# Antibody Fv variants against a Sesamum RNase H-like domain protein

The target is a reverse transcriptase RNase H-like domain-containing protein from Sesamum, possibly a single domain of it.

Target sequence: MKSYLMKPPVLVAPIHGRHLILYVAAQESSVGILLAQKNDEGKENSVYYLSRTMTPNELKYSPIEKLCLALIFAIQKLKHYFQSHSIHLVSKANPLKYVMTKPILLDRLARWYLQLQ

Starting Fv, with its heavy chain (HC) and light chain (LC) each numbered sequentially: VH: EVQLQESGPSLVKPSQTLSLTCSVTGDSIKSFRWSWIRKFPGNKLEYMGYILFYGITFYHPSLKSRISITRDTSKNQYYLQLNSVTTEDTATYYCASDYLDVWGAGTTVTVSS VL: DIVLTQSPATLSVTPGDSVSLSCRASQSVSSYLHWYQQKSHESPRLLIKGASTLASGIPSRFSGSGSGTDFTLSINSVETEDFGMYFCQQDHENPFTFGGGTKLEIK

A model of the two together, with the target as the first chain:
Amino acid sequence: MKSYLMKPPVLVAPIHGRHLILYVAAQESSVGILLAQKNDEGKENSVYYLSRTMTPNELKYSPIEKLCLALIFAIQKLKHYFQSHSIHLVSKANPLKYVMTKPILLDRLARWYLQLQ
Amino acid sequence: EVQLQESGPSLVKPSQTLSLTCSVTGDSIKSFRWSWIRKFPGNKLEYMGYILFYGITFYHPSLKSRISITRDTSKNQYYLQLNSVTTEDTATYYCASDYLDVWGAGTTVTVSS
Amino acid sequence: DIVLTQSPATLSVTPGDSVSLSCRASQSVSSYLHWYQQKSHESPRLLIKGASTLASGIPSRFSGSGSGTDFTLSINSVETEDFGMYFCQQDHENPFTFGGGTKLEIK
Repeated sequence: MKSYLMKPPVLVAPIHGRHLILYVAAQESSVGILLAQKNDEGKENSVYYLSRTMTPNELKYSPIEKLCLALIFAIQKLKHYFQSHSIHLVSKANPLKYVMTKPILLDRLARWYLQLQ
Repeated sequence: EVQLQESGPSLVKPSQTLSLTCSVTGDSIKSFRWSWIRKFPGNKLEYMGYILFYGITFYHPSLKSRISITRDTSKNQYYLQLNSVTTEDTATYYCASDYLDVWGAGTTVTVSS
Repeated sequence: DIVLTQSPATLSVTPGDSVSLSCRASQSVSSYLHWYQQKSHESPRLLIKGASTLASGIPSRFSGSGSGTDFTLSINSVETEDFGMYFCQQDHENPFTFGGGTKLEIK
């Protein structure tokens, strides 16, 4: 049960040359990410999703700090998807401007666009 | 228990760079946010910025072009640089952690010719 | 920027009085609102975190309430060591901001 919830099955392989949509969210005790892509009919198909429980220290972060945590989680786990696709990030706030300033993470953020909810 | 102490010059000339060090002692394993706050004459407080996980920094927009906060975990220190200071940067500077539940003693910096 | 407006600016009381200090936010900060005391020649001290949680070592005569935009710090039976400045601070949205303060002084 835990491993299935922490590592969901990939439902649809991504289409080359088409941007990916990355949703990041922080809830009360967890961060979650959903990677999706629109098909030819304009429907969003799930490519991958993952969540994890926040540590006690992470629970103390502000909403924007938690979104930065979720974005870093996505970059670390999904780098293979991001190398050849543009990413449209969907988030309640803009974590990109903070995360993009860090050299260790910067070379993984090739072509990103922000869409606020 | 965490303890913080600021160090640096008490007098800086206009247009120079203000550099301060916060030395961290004690058990800091649970601390998650390392901040700089200043208190102006007249009792007004400004949250200047902070450094977080992976060295991510957050700065007050009015300071963004002049401020740098960095951390050296091997020395248990973090730093403030404020470039191109003016007399309006005269203040007492504090380092503080987390919900600002631990504060340094503060250091008064005067910017004057 | 979220502006925190504290009222009153000054509150003159006799020891033993009970008082309430107000902090109002220009937009919702949820419960990401903290209260600090600063006495003359001292560093600020955390009193209340997350709107209502008493910080370690703080006397139970202090309490906090509110959420969203309207917050109150209450001191039940003010003691002589309670006189000084009181600040609210939000860490919901950057830049983090402080209120202008309330001075609690002896009548």

All structures and binding effects described here are computed predictions, not experimental measurements.

## 1. HC F32→W

In the starting design, which is the first template, HC F32 of CDR-H1 rests against target K60 and Y61. With tryptophan there, the mutant scores below the template and is set aside. It has no reliable pose, so one can only infer that the larger ring fits poorly.

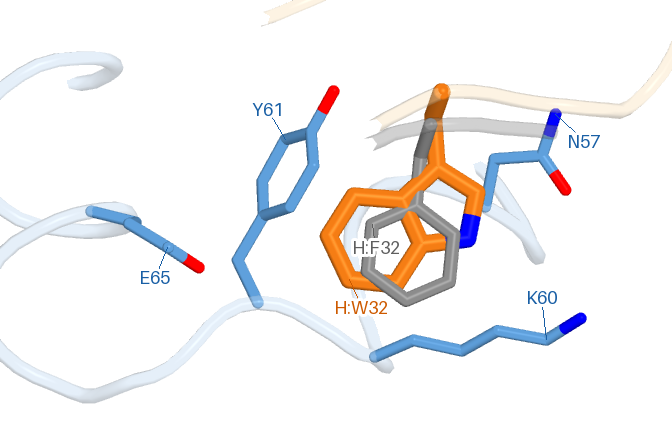
HC F32→W overlaid on the template pose near target K60 and Y61, with the old side chain gray, the new one orange and target residues blue. Throughout, dashed lines are the polar contacts of just the one model drawn; the text follows the consensus of the predictions, so the two can differ.

## 2. LC D91→H

LC D91, in CDR-L3, only grazes target S62. Histidine puts the mutant far below the template, with no dependable placement on the target. So faint a contact does not explain the loss, though the aspartate may help shape its loop.

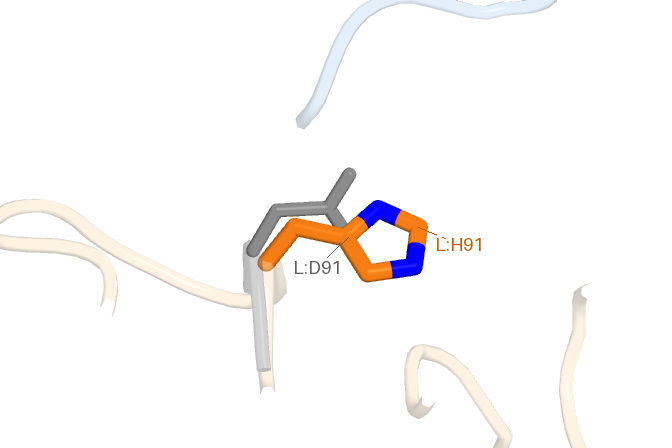
LC D91→H overlaid on the template pose, with no target residue near enough to draw.

## 3. LC F96→L

Leucine replaces LC F96, a CDR-L3 ring that lightly touches target S62 and E65. The result scores far below the template, and its pose is uncertain. This position usually lies where the two antibody chains meet, so the ring may support the binding surface from beneath.

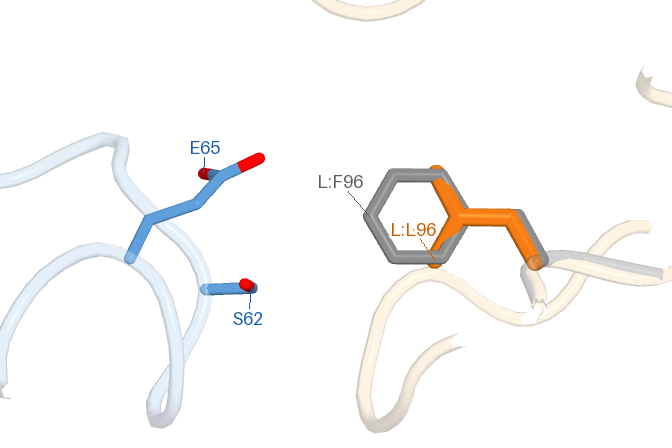
LC F96→L overlaid on the template pose, beside target S62 and E65.

## 4. LC N94→L/F96→K

Both replacements are in CDR-L3, where LC N94 brushes target I64 and Y98 and LC F96 brushes target S62 and E65. Together they score far below the template. No trustworthy complex emerges. Losing the ring again could be enough, but the effects of the leucine and the new charge cannot be separated.

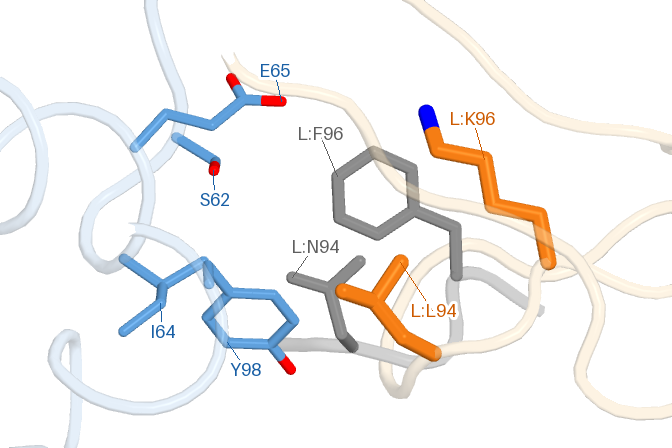
LC N94→L/F96→K with target S62, I64, E65 and Y98.

## 5. HC I56→R / LC Y32→N

HC I56 in CDR-H2 leans on target Y98, while LC Y32 in CDR-L1 lies against target P63. Exchanging them for arginine and asparagine drops the mutant far below the template. Its binding geometry is unresolved. Both replacements put polar groups at packing contacts, and either could be responsible.

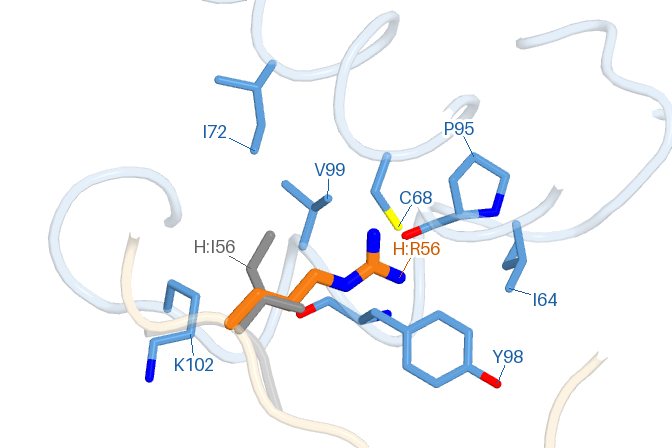
HC I56→R overlaid on the template pose, near target I64, C68, Y98 and K102.

## 6. LC H92→W

LC H92 in CDR-L3 makes only marginal contact with target S62 and P63. The tryptophan mutant scores above the template and takes its place.

LC W92 now packs against target P63. LC Y32 leaves that proline and forms hydrogen bonds to target K66 and the backbone of target Y61. A broad aromatic face suits a proline ring, and together with the new bonds this probably outweighs the approach of framework LC K49 to the like-charged target K60.

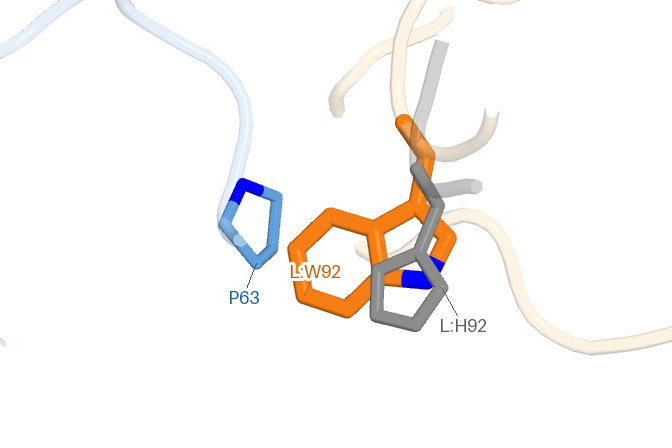
LC H92→W beside target P63.

## 7. HC R33→A

HC R33 in CDR-H1 forms a salt bridge with E65, on a target helix. Cut back to alanine, it leaves the mutant far below the template, without a credible pose. The likely cause is that the glutamate loses its positive partner.

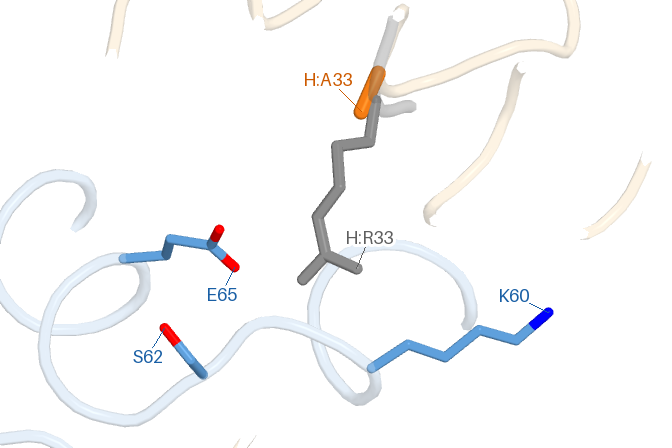
HC R33→A overlaid on the template pose, with target K60, S62 and E65.

## 8. HC F53→V

Valine replaces HC F53 of CDR-H2, which nestles among target Y61, C68, L69 and I72. This mutant scores far below the template and cannot be placed reliably. Valine is still hydrophobic, but is probably too short to cover this largely nonpolar patch.

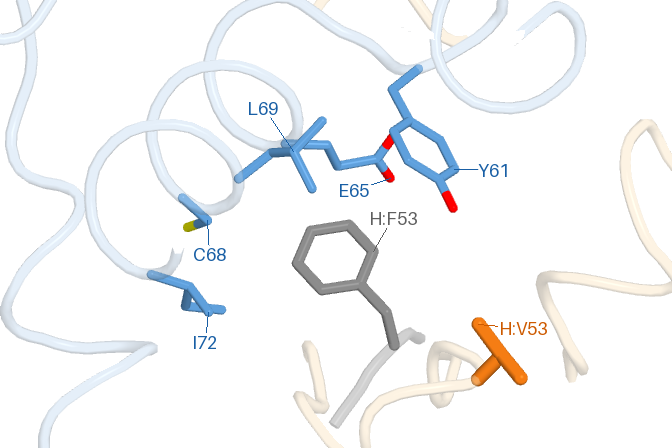
HC F53→V overlaid on the template pose, among target Y61, C68, L69 and I72.

## 9. HC R33→S/Y99→R

HC R33 pairs with target E65, and HC Y99 in CDR-H3 lies along target K60. With serine and arginine in their places, the design scores far below the template. The new contacts are unknown. An arginine on another loop apparently cannot make up for the lost salt bridge, and it may also repel target K60.

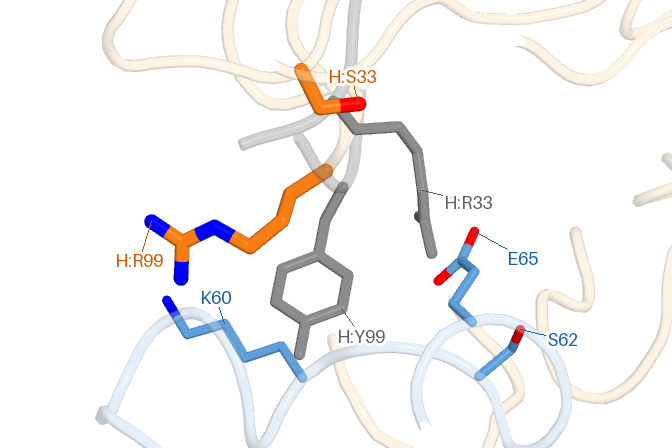
HC R33→S/Y99→R overlaid on the template pose, with target K60, S62 and E65.

## 10. LC Y32→I

In the current template, LC Y32 hydrogen-bonds to target K66 and the Y61 backbone. Isoleucine here scores far below tyrosine. Although the pose is uncertain, an isoleucine side chain can make neither bond, which plausibly accounts for the drop.

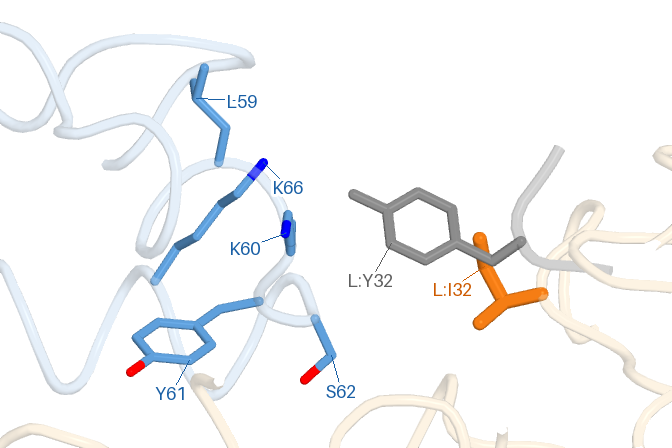
LC Y32→I near target K60, Y61, S62 and K66.

## 11. HC Y50→L

HC Y50 in CDR-H2 both presses against target E65 and hydrogen-bonds to it. The leucine mutant lands far below the template, with no settled pose. Leucine lacks the hydroxyl and the reach of tyrosine, so the glutamate presumably loses a polar partner.

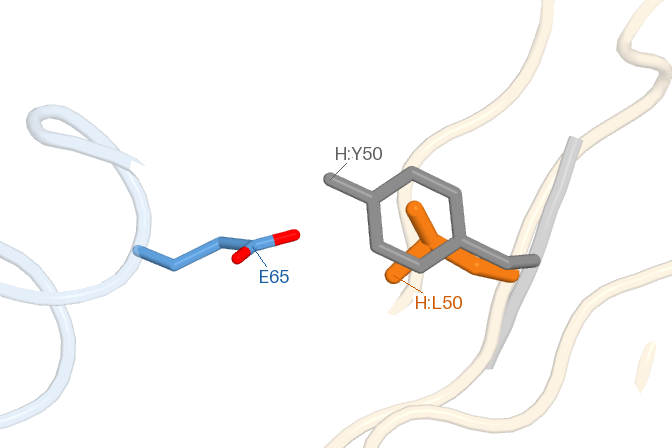
HC Y50→L beside target E65.

## 12. HC Y50→W

The same tyrosine, a partner of target E65, becomes tryptophan. This too scores far below the template and yields no reliable complex. Tryptophan is aromatic and can donate a hydrogen bond, which suggests that the site depends on the particular shape of tyrosine and the position of its hydroxyl.

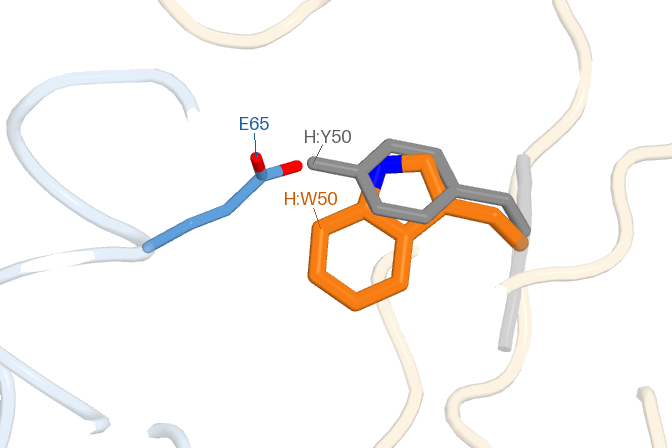
HC Y50→W overlaid on the template pose, beside target E65.

## 13. HC S31→N

HC S31 in CDR-H1 has no consistent contact with the target. Asparagine lifts the mutant above the template, and it is carried forward with LC W92.

HC N31 makes no steady contact either. Meanwhile, HC K30 loses its backbone hydrogen bond to target N57, and HC F32 no longer packs against target K60 and Y61. These changes do not explain the gain; an effect on loop conformation is one possibility.

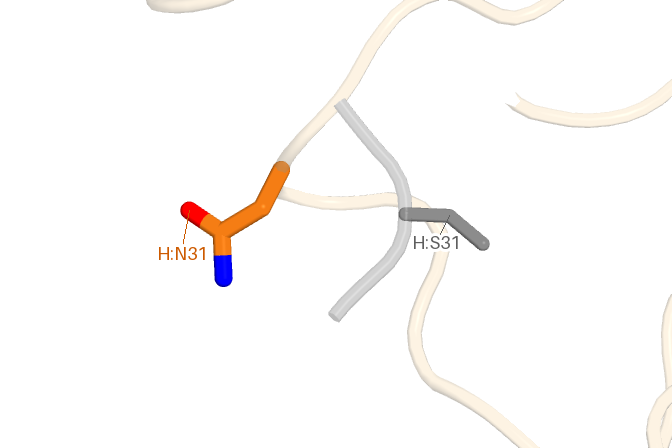
HC S31→N with the previous binder overlaid on the new pose and no target residue near enough to draw.

## 14. HC F53→H

Histidine takes the place of HC F53 against target Y61, C68, L69 and I72. The mutant scores far below the template.

HC H53 touches target E58, Y61 and L69 and hydrogen-bonds to Y61, but gives up C68 and I72. Next to it, HC Y54 loses its hydrogen bond to target Q76. As with valine, incomplete coverage of the nonpolar patch is the likely cost, and a new polar bond does not appear to repay it.

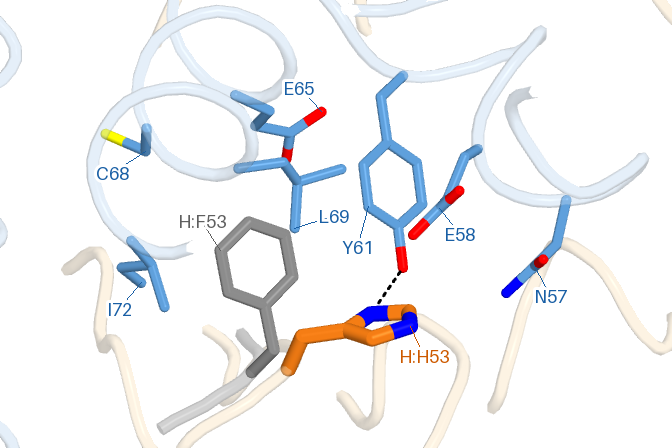
HC F53→H among target E58, Y61, C68, L69 and I72.

## 15. HC F32→V/Y99→F

At this stage HC F32 contacts target N57, and HC Y99 contacts target K60. Replacing them with valine and phenylalanine gives a mutant that scores above the template and becomes the new one.

HC V32 only skims target N57 and Y61, whereas HC F99 packs against N57, K60 and Y61. HC N31 also gains a backbone hydrogen bond to target Y61. The smaller valine may give the CDR-H3 ring room to settle, but neither replacement is tested alone.

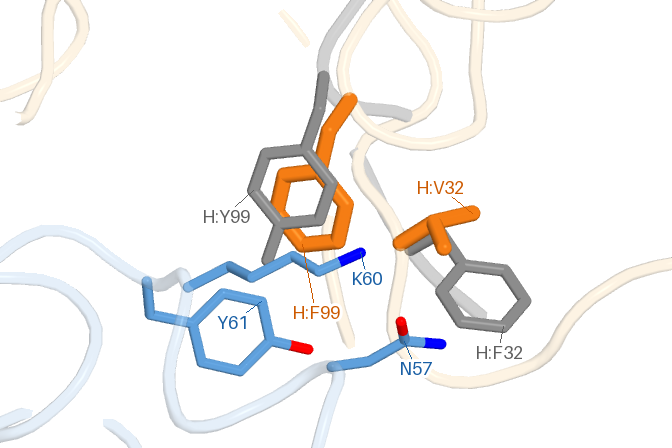
HC F32→V/Y99→F with target N57, K60 and Y61.

## 16. HC F58→H

HC F58 in CDR-H2 spans target E65 and Y98. With histidine, the design falls far below the template. HC H58 keeps the contact with Y98 but loses E65, suggesting that a smaller, more polar ring covers this side of the interface less well.

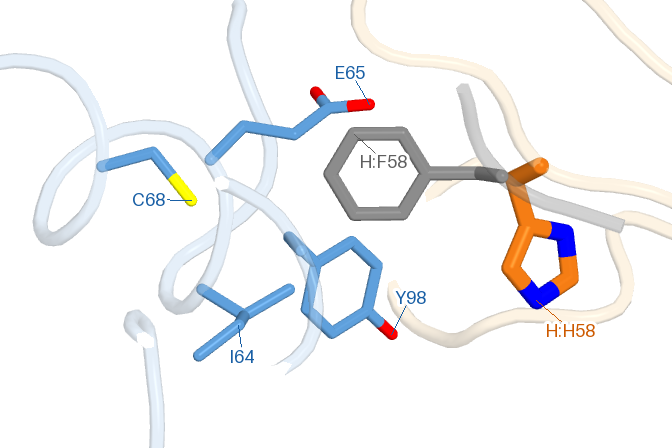
HC F58→H with target I64, E65, C68 and Y98.

## 17. HC Y50→P/F58→H

Both CDR-H2 rings sit against target E65; HC Y50 also hydrogen-bonds to it, and HC F58 reaches target Y98. The proline and histidine pair scores far below the template, and no pose can be trusted. The histidine is already costly alone, while proline removes the hydroxyl and may distort the backbone.

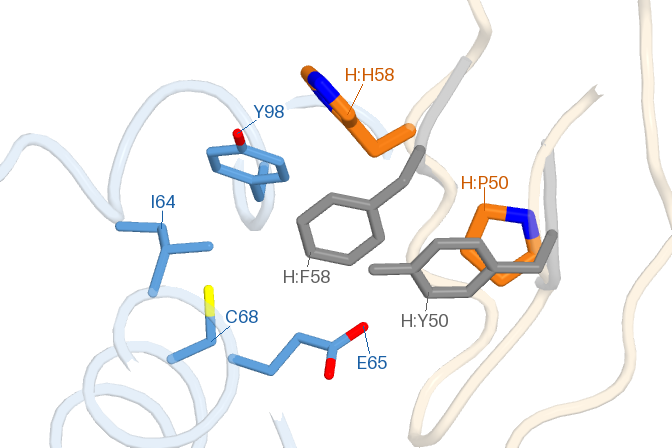
HC Y50→P/F58→H with target I64, E65, C68 and Y98.

## 18. HC Y54→F/I56→F

In CDR-H2, HC Y54 lies against target I72, Q76 and L105 and hydrogen-bonds to Q76, while HC I56 now touches target C68. Phenylalanine at both positions scores far below the template, leaving the pose undetermined. The missing hydroxyl, crowding at HC position 56, or both could be the cause.

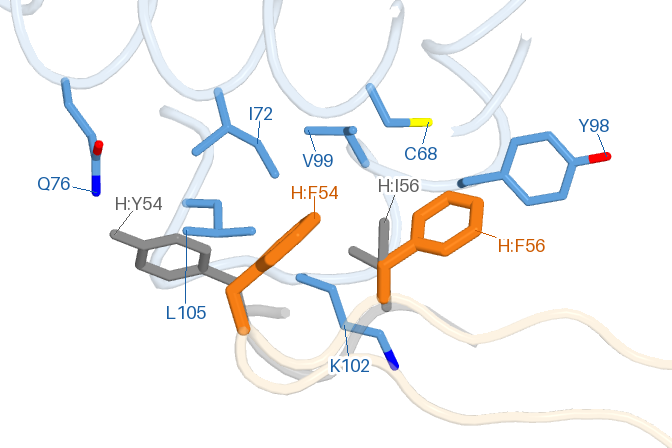
HC Y54→F/I56→F overlaid on the template pose, near target C68, I72, Q76 and L105.

## The best design and what the predictions favor

The best design carries HC S31→N/F32→V/Y99→F and LC H92→W. It scores far above the starting design, and its interface is predicted with confidence.

Best sequence: VH: EVQLQESGPSLVKPSQTLSLTCSVTGDSIKNVRWSWIRKFPGNKLEYMGYILFYGITFYHPSLKSRISITRDTSKNQYYLQLNSVTTEDTATYYCASDFLDVWGAGTTVTVSS VL: DIVLTQSPATLSVTPGDSVSLSCRASQSVSSYLHWYQQKSHESPRLLIKGASTLASGIPSRFSGSGSGTDFTLSINSVETEDFGMYFCQQDWENPFTFGGGTKLEIK

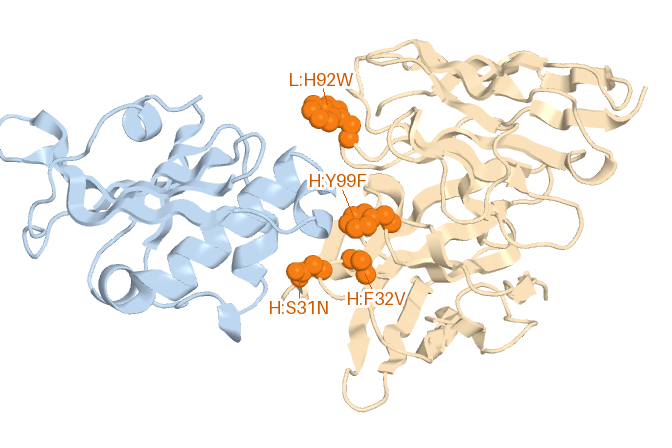
The whole complex, with the target pale blue, the binder pale orange and side chains that differ from the start as orange spheres.

The predictions favor a binder organized around target E65, with arginine at HC 33 for the salt bridge, tyrosine at HC 50 for a hydrogen bond, and HC L52 and F58 packed alongside. The neighboring target patch of Y61, C68, L69 and I72 prefers the full nonpolar ring of HC F53. Further along that loop, HC Y54 bonds to target Q76, HC G55 makes a backbone hydrogen bond to target K102, and HC I56 covers target C68.

Around this core, the models favor tryptophan at LC 92 over target P63, and tyrosine at LC 32 to bond with target K66 and the Y61 backbone. Target N57, K60 and Y61 are best served by phenylalanine at HC 99 combined with valine at HC 32, while HC K30 and N31 add backbone hydrogen bonds.

The predictions argue against removing the partners of target E65, putting histidine at HC 53 or 58, shrinking HC F53 or enlarging HC 32 to tryptophan. They also favor keeping LC D91 and F96, which hardly touch the target yet tolerate none of the replacements tried.